Q: A phenylalanine set in a loop of acidic residues marks this site on a dual specificity protein phosphatase from Myxococcus.

The target sequence is: MMQAPGREEAEVLLLDGTRLPGGFAVEFQWLTARLAMGGMIGTAANVGVLEAARITHVINLQEEFDDTALLKDTGLVLRWLAVPDSLEPFPAEALGEALRFYRQALERSEHRVYVHCMAGKNRSPLFVYALLRAEGWTEEGAVEVIRRASPAALLRRGALEAVEHLLPRLVEGRGTEAVSRCD

The starting minibinder, 67 residues long, is: GEERERIKKAAKLAIGDLDELIKHTKLNLKRAEKIKDKKKRERVIKSLEGYLKEYKELKAQLEPLAQ

Computed backbone of the complex, before any changes:
């Protein structure tokens, strides 16, 4: 788990036993050298944490919270793919858009992608699972790296099966459209 | 002493973060009022109101420590 630079000494223990290490420092975990997942950014200090970690691209999955105002004056490239936490309806279109954005980001070797929702436990793990699978990871390998990074990740069976059903269409689109899409 | 100053500094830092979170949550509430689909609008507003309540409660807990 990475903490905000210069915030490691600022821990407060509330009366109910809750700890606030470094204030509201974002928690995120690396899944690969170029892909991380975690929770809501929310503050300028957490933008700094992501930049210090050399994150360049952000996929925001929160239908409820737009990152645009927070990120507009930064160098971070935002893709907002608003998804309800219930994952209903199943977000097939958003998964396809996430994969296209991810692949385009990775065309430059210095780019690193952060995928987030509120808590980093439901929406983000599903999307990262899909990204890893589409990039050739086995089912078992993708689940293991996600659970090792986030033991609380839900990775519900039905959602994973829905990704598997969608997967042939996801990989069919890879690589052939990324270069021709300029906006 | 030194421990009290560390606690005061940490509380001030957390309050600053909470002020930013409150600000952005309020901006998102304004955005959410414009969502056309009623079911989505109600769901999103409920989430944001929950965030706002939690942030304000935490700030209230921290304010005495920051004095």
């Amino acid at each position: 788990m990475m903490q905000a630079p210069g915030r490691e000494e600022a821990e407060v223990l509330l009366l109910d036993g809750t700890r606030l290490p470094g204030g509201f420092a974002v928690e995120f975990q690396w899944l690969t050298a170029r892909l991380a997942m975690g929770g809501m950014i929310g503050t300028a200090a957490n933008v700094g944490v992501l930049e210090a970690a050399r994150i360049t691209h952000v996929i925001n999955l929160q239908e409820e919270f737009d990152d645009t105002a927070l990120l507009k004056d930064t160098g971070l490239v935002l893709r907002w793919l608003a998804v309800p936490d219930s994952l209903e309806p199943f977000p097939a279109e958003a998964l396809g858009e996430a994969l296209r954005f991810y692949r385009q980001a990775l065309e430059r070797s210095e780019h690193r992608v952060y995928v987030h929702c509120m808590a980093g436990k439901n929406r983000s793990p599903l999307f990262v699972y899909a990204l890893l699978r589409a990039e050739g990871w086995t089912e078992e390998g993708a689940v293991e790296v996600i659970r090792r990074a986030s033991p609380a990740a839900l990775l519900r069976r039905g959602a994973l099966e829905a990704v598997e059903h969608l997967l042939p269409r996801l990989v069919e689109g890879r690589g052939t459209e990324a270069v021709s899409r300029c906006d | 002493g030194e421990e009290r100053e560390r606690i005061k500094k940490a509380a001030k830092l957390a309050i600053g973060d909470l002020d930013e979170l409150i600000k952005h949550t309020k901006l998102n509430l304004k955005r959410a009022e414009k969502i056309k689909d009623k079911k989505k609008r109600e769901r999103v507003i409920k989430s944001l109101e929950g965030y706002l309540k939690e942030y304000k409660e935490l700030k209230a807990q921290l304010e005495p420590l920051a004095q």

What kind of evidence is there on how they fit together?

A: Every structure and every effect on binding here is inferred by computation, not observed in an experiment.

Q: What does A14G/E20S do in the binder's first helix?

A: Predicted binding is greatly reduced. Ala14 rests against target Phe24, whereas glycine only grazes target Gly23. Ser20 still meets target Thr43 but loses Glu20's hydrogen bond to the backbone of target Ala44. Serine may be too short, and glycine may loosen the helix, but their effects cannot be separated.

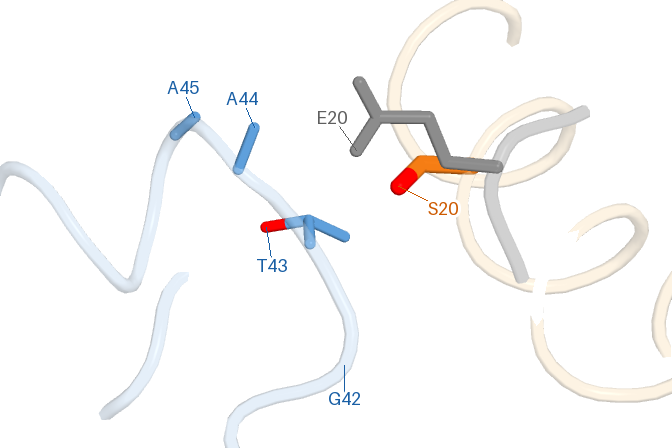
E20S near target Thr43 and Ala44, with the old side chain gray, the new one orange and target residues blue. Here and below, any dashes link polar atoms that lie close in one sampled model; the text counts only contacts that most of the models share.

Q: And A10F/D17N, on the same helix?

A: Predicted affinity falls. Binder Ala10 touches target Ala10, while phenylalanine finds no steady partner. Asn17 lies against target Phe24 but lacks Asp17's hydrogen bond to that residue's backbone and its salt bridge with target Arg7. The missing charge is a plausible contributor.

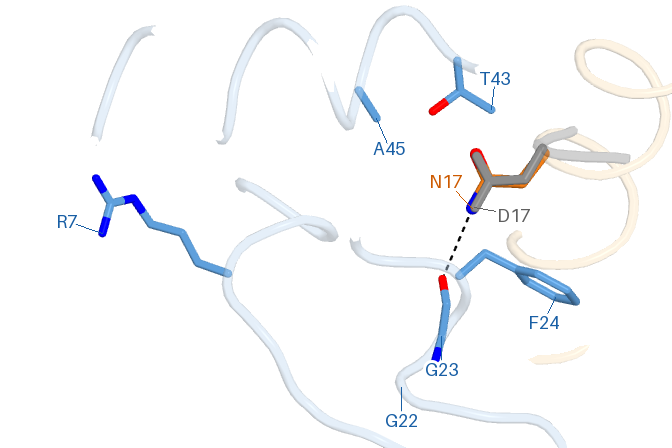
D17N beside target Arg7, Phe24 and Thr43.

Q: What about L62R/L65G, at the end of the second helix?

A: The predicted effect is strongly negative. Leu62 sits against target Leu14, whereas arginine merely brushes target Glu9. Binder position 65 has no stable contact either way. The binder shifts and Asp17 loses its salt bridge, perhaps because a hydrophobic anchor is gone or glycine frays the helix.

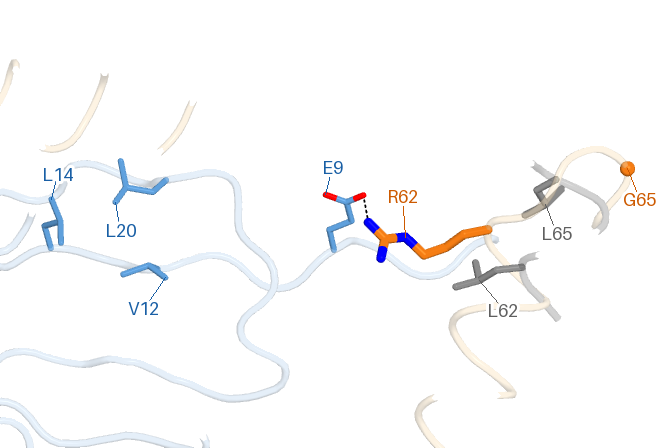
L62R/L65G with target Glu9, Val12, Leu14 and Leu20.

Q: How does R31I fare, late in the first helix?

A: Predicted binding is reduced. Arg31 hydrogen-bonds to the backbone of target Glu64 and leans on target Trp80. Isoleucine keeps neither contact, probably because its side chain is short and cannot donate a hydrogen bond.

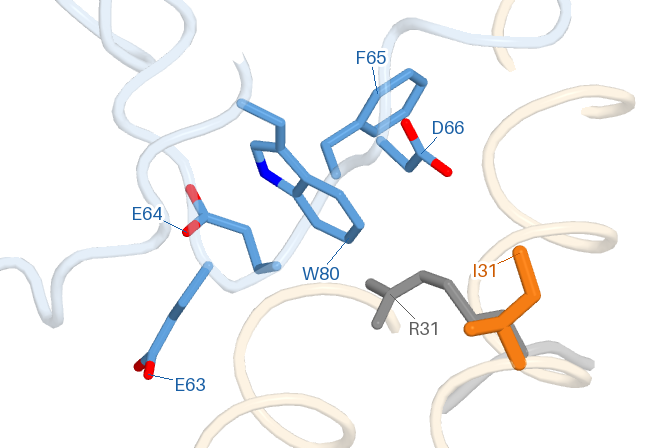
R31I near target Glu64, Asp66 and Trp80.

Q: And R6K, near that helix's start?

A: Predicted binding is essentially unchanged, and the parent sequence stays. Arg6 only skims target Glu9, and lysine has no lasting contact, so this conservative mutation seems to disturb little.

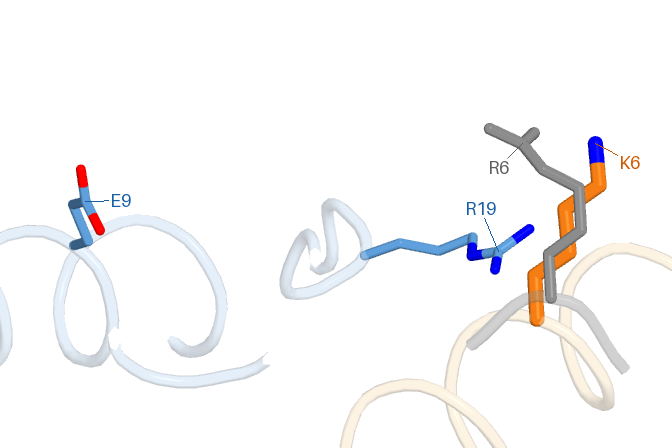
R6K with target Glu9 and Arg19.

Q: What happens with L13E/T25A, both in the first helix?

A: Predicted affinity rises, and this mutant becomes the parent sequence. Glu13 gives up Leu13's contact with target Arg7 and forms no steady salt bridge instead. Ala25 settles against target Phe65, which Thr25 hardly reaches, and binder Leu48 joins it as the pose shifts. A smaller side chain may let the ring nestle closer, though neither mutation is tested alone.

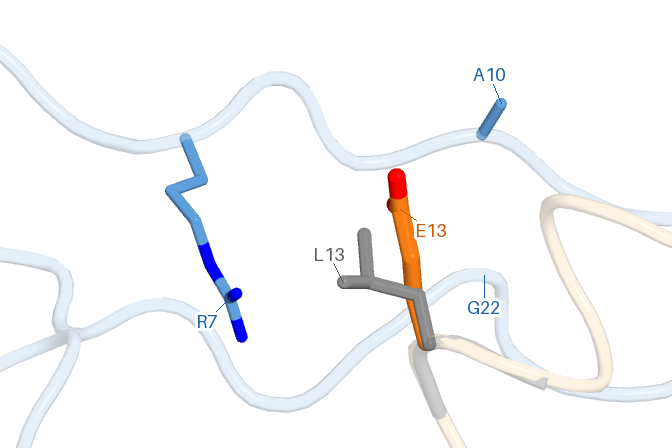
L13E near target Arg7, Ala10 and Gly22.

Q: From that parent sequence, what does E20D/N28L do?

A: Predicted affinity falls sharply, and the mutant cannot be placed reliably on the target. In the parent sequence, Glu20 and Asn28 hydrogen-bond to the target backbone at Ala44 and Asp66, respectively. Aspartate may not reach, and leucine's side chain cannot make such a bond.

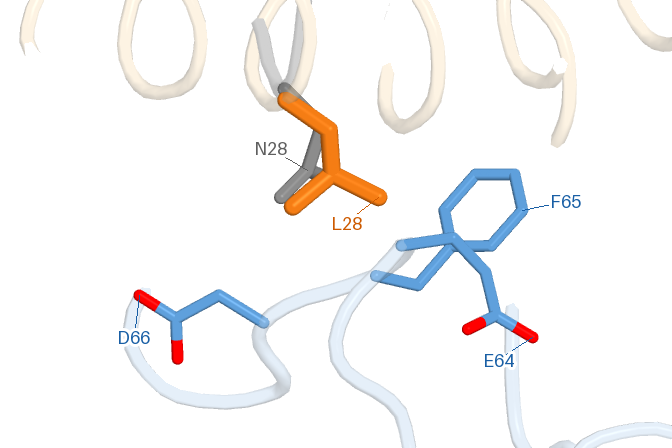
N28L, laid onto the parent sequence's pose, beside target Glu64, Phe65 and Asp66.

Q: And E20K alone?

A: The predicted effect is strongly negative, with no dependable binding arrangement. Glu20 lies along target Thr43 and bonds to the Ala44 backbone. Lysine reverses the charge and cannot accept a hydrogen bond. Together with the serine and aspartate mutants, this suggests a need for an acceptor with glutamate's reach.

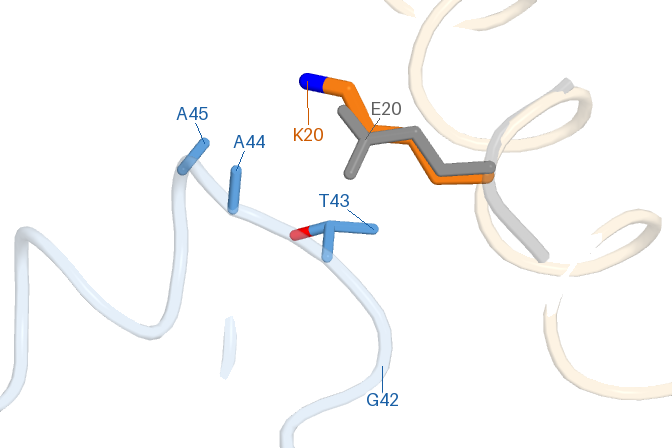
E20K, overlaid on the parent sequence's pose, near target Thr43 and Ala44.

Q: What of R31E/K40E, one mutation in each helix?

A: Predicted binding is greatly reduced, leaving the pose uncertain. In the parent sequence, Arg31 only grazes target Asp66, and Lys40 target Glu63. Such light contacts explain little, but two new negative charges could be repelled by this acidic loop.

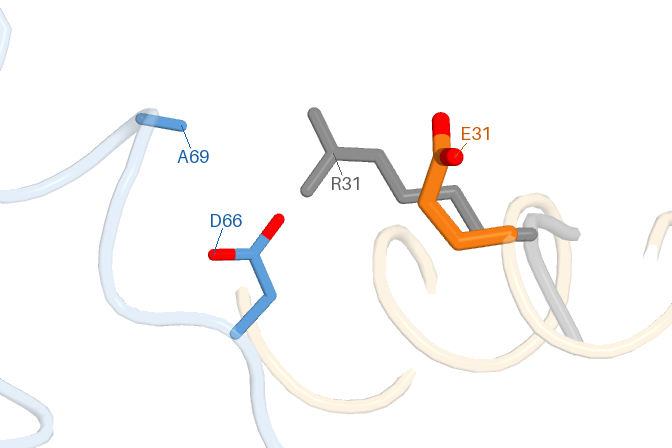
R31E, placed on the parent sequence's pose, with target Asp66 and Ala69.

Q: And R31E/K40Y?

A: Predicted affinity again falls steeply, with no trustworthy pose. A neutral tyrosine at binder position 40 does not rescue the mutant. Glu31 is a suspect, but both mutants also remove Lys40's positive charge near target Glu63.

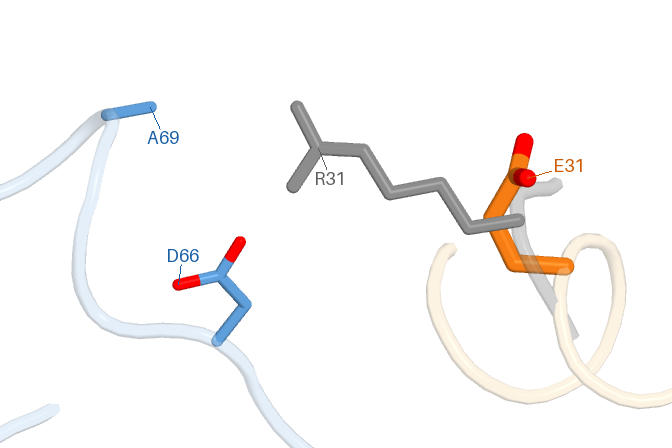
R31E with target Asp66 and Ala69.

Q: How does L21I/R43M turn out?

A: The predicted effect is strongly negative, and no convincing placement emerges. Leu21, in the first helix, fits against target Phe24, Gly42 and Thr43, while Arg43, in the second, forms a salt bridge with target Glu63. Methionine cannot keep that bridge, and isoleucine's branching may fit poorly.

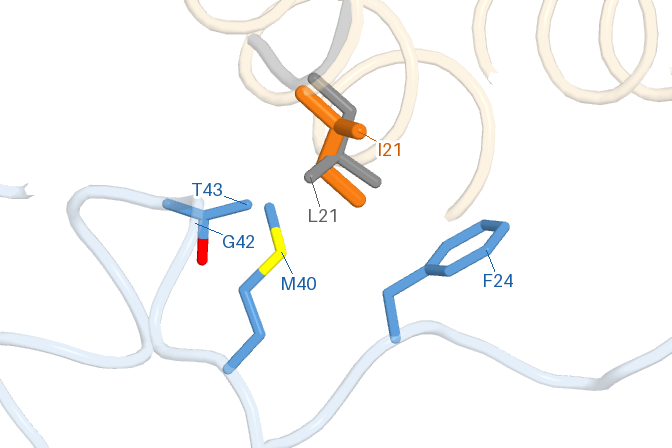
L21I, superimposed on the parent sequence's pose, among target Phe24, Met40, Gly42 and Thr43.

Q: What about Y55E/L62W in the second helix?

A: Predicted binding is much reduced, and the binder shifts. Tyr55 lightly touches target Met40, Phe65 and Met118, whereas glutamate holds no contact. Trp62 meets target Leu20, as Leu62 does in the parent sequence. Either a charge beside a hydrophobic patch or tryptophan's bulk could be responsible.

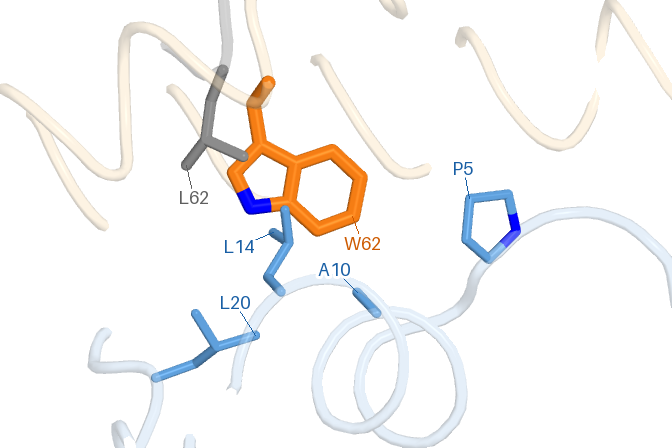
L62W near target Leu14 and Leu20.

Q: And L21K/L62M?

A: Predicted affinity falls a long way, and the pose is unresolved. Lysine puts a charge where Leu21 nestles against target Phe24, Gly42 and Thr43, which is probably costly. Methionine is a milder substitute for the leucine beside target Leu20, but its share is unknown.

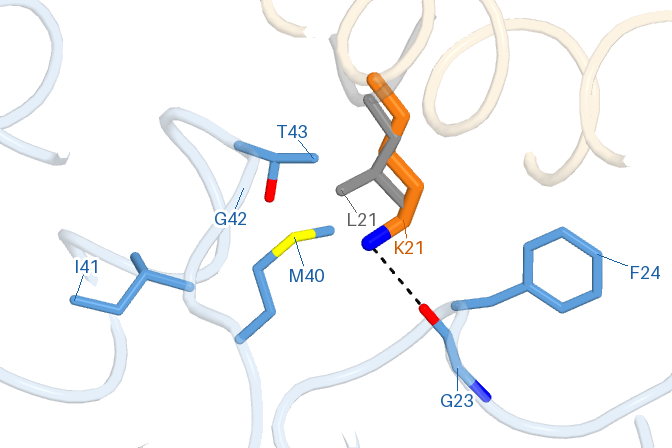
L21K among target Phe24, Met40, Gly42 and Thr43.

Q: What does H24F do, midway along the first helix?

A: Predicted binding is improved, and the mutation joins the parent sequence. Binder His24 contacts target Phe65, while phenylalanine also reaches target Gly42 and Asp66. Elsewhere, binder Leu62 picks up target Val12. The larger, less polar ring probably covers this surface more fully.

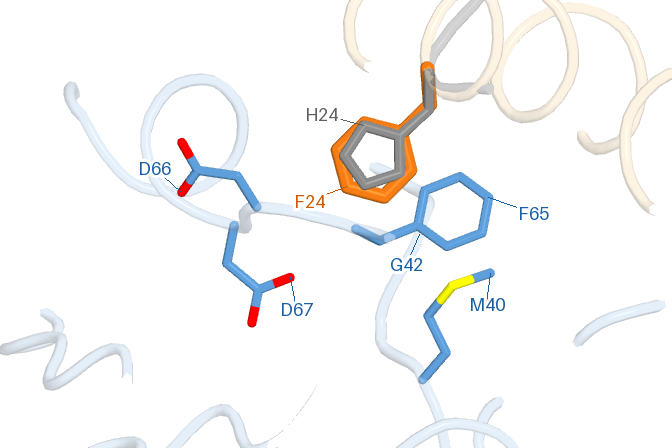
H24F beside target Gly42, Phe65 and Asp66.

Q: And A10E/Q61E, one in each helix?

A: Predicted binding is about unchanged, so neither mutation is kept. Binder Ala10 skims target Ala10, Glu11 and Val12, and Gln61 skims target Leu14. Neither glutamate finds a steady partner. The pose shifts and Asp17 loses its salt bridge with target Arg7, so the contacts do not readily explain the neutral result.

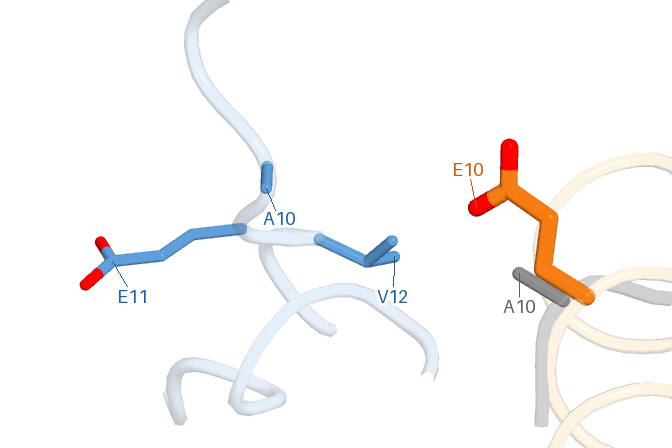
A10E near target Ala10, Glu11 and Val12.

Q: Which design is best overall?

A: The one carrying L13E/H24F/T25A. Its predicted binding is greatly improved over the start, and its interface is modelled with confidence.

Its sequence is: GEERERIKKAAKEAIGDLDELIKFAKLNLKRAEKIKDKKKRERVIKSLEGYLKEYKELKAQLEPLAQ

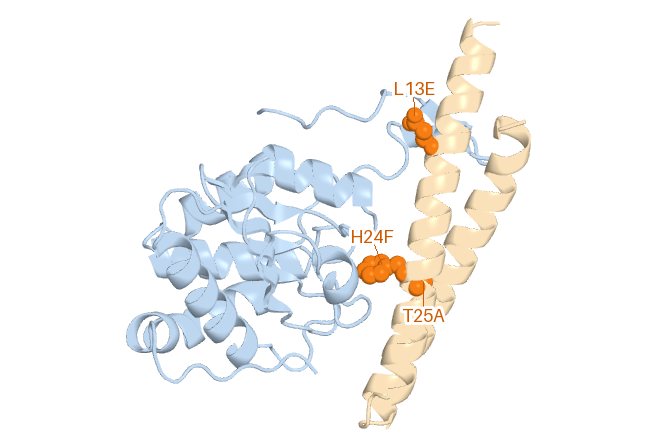
The final complex, with the target pale blue, the binder pale orange and the side chains of L13E/H24F/T25A as orange spheres.

Q: What does this target want from a binder?

A: The predictions favor hydrophobic cover for its two phenylalanines at the site. Target Phe65 is surrounded by the binder's aromatic Phe24 and Tyr51, small Ala25 and aliphatic Leu48. Target Phe24 is met by binder Leu18, Leu21 and Leu58, while Leu62 adds a nonpolar contact at target Val12.

Around that core, they favor polar side chains that reach the target backbone: Glu20 to target Ala44, Asn28 to target Asp66, and Arg31 to target Glu63 and Glu64. Binder Arg43 pairs with target Glu63, and Asp17 with target Arg7, although one mutant loses the latter bridge at no clear predicted cost.

They disfavor lysine at binder position 20 and isoleucine at 31. With less certainty, because the mutations come in pairs, they also argue against acidic residues facing the acidic loop, charges at binder positions 21, 55 and 62, and glycine in the helices.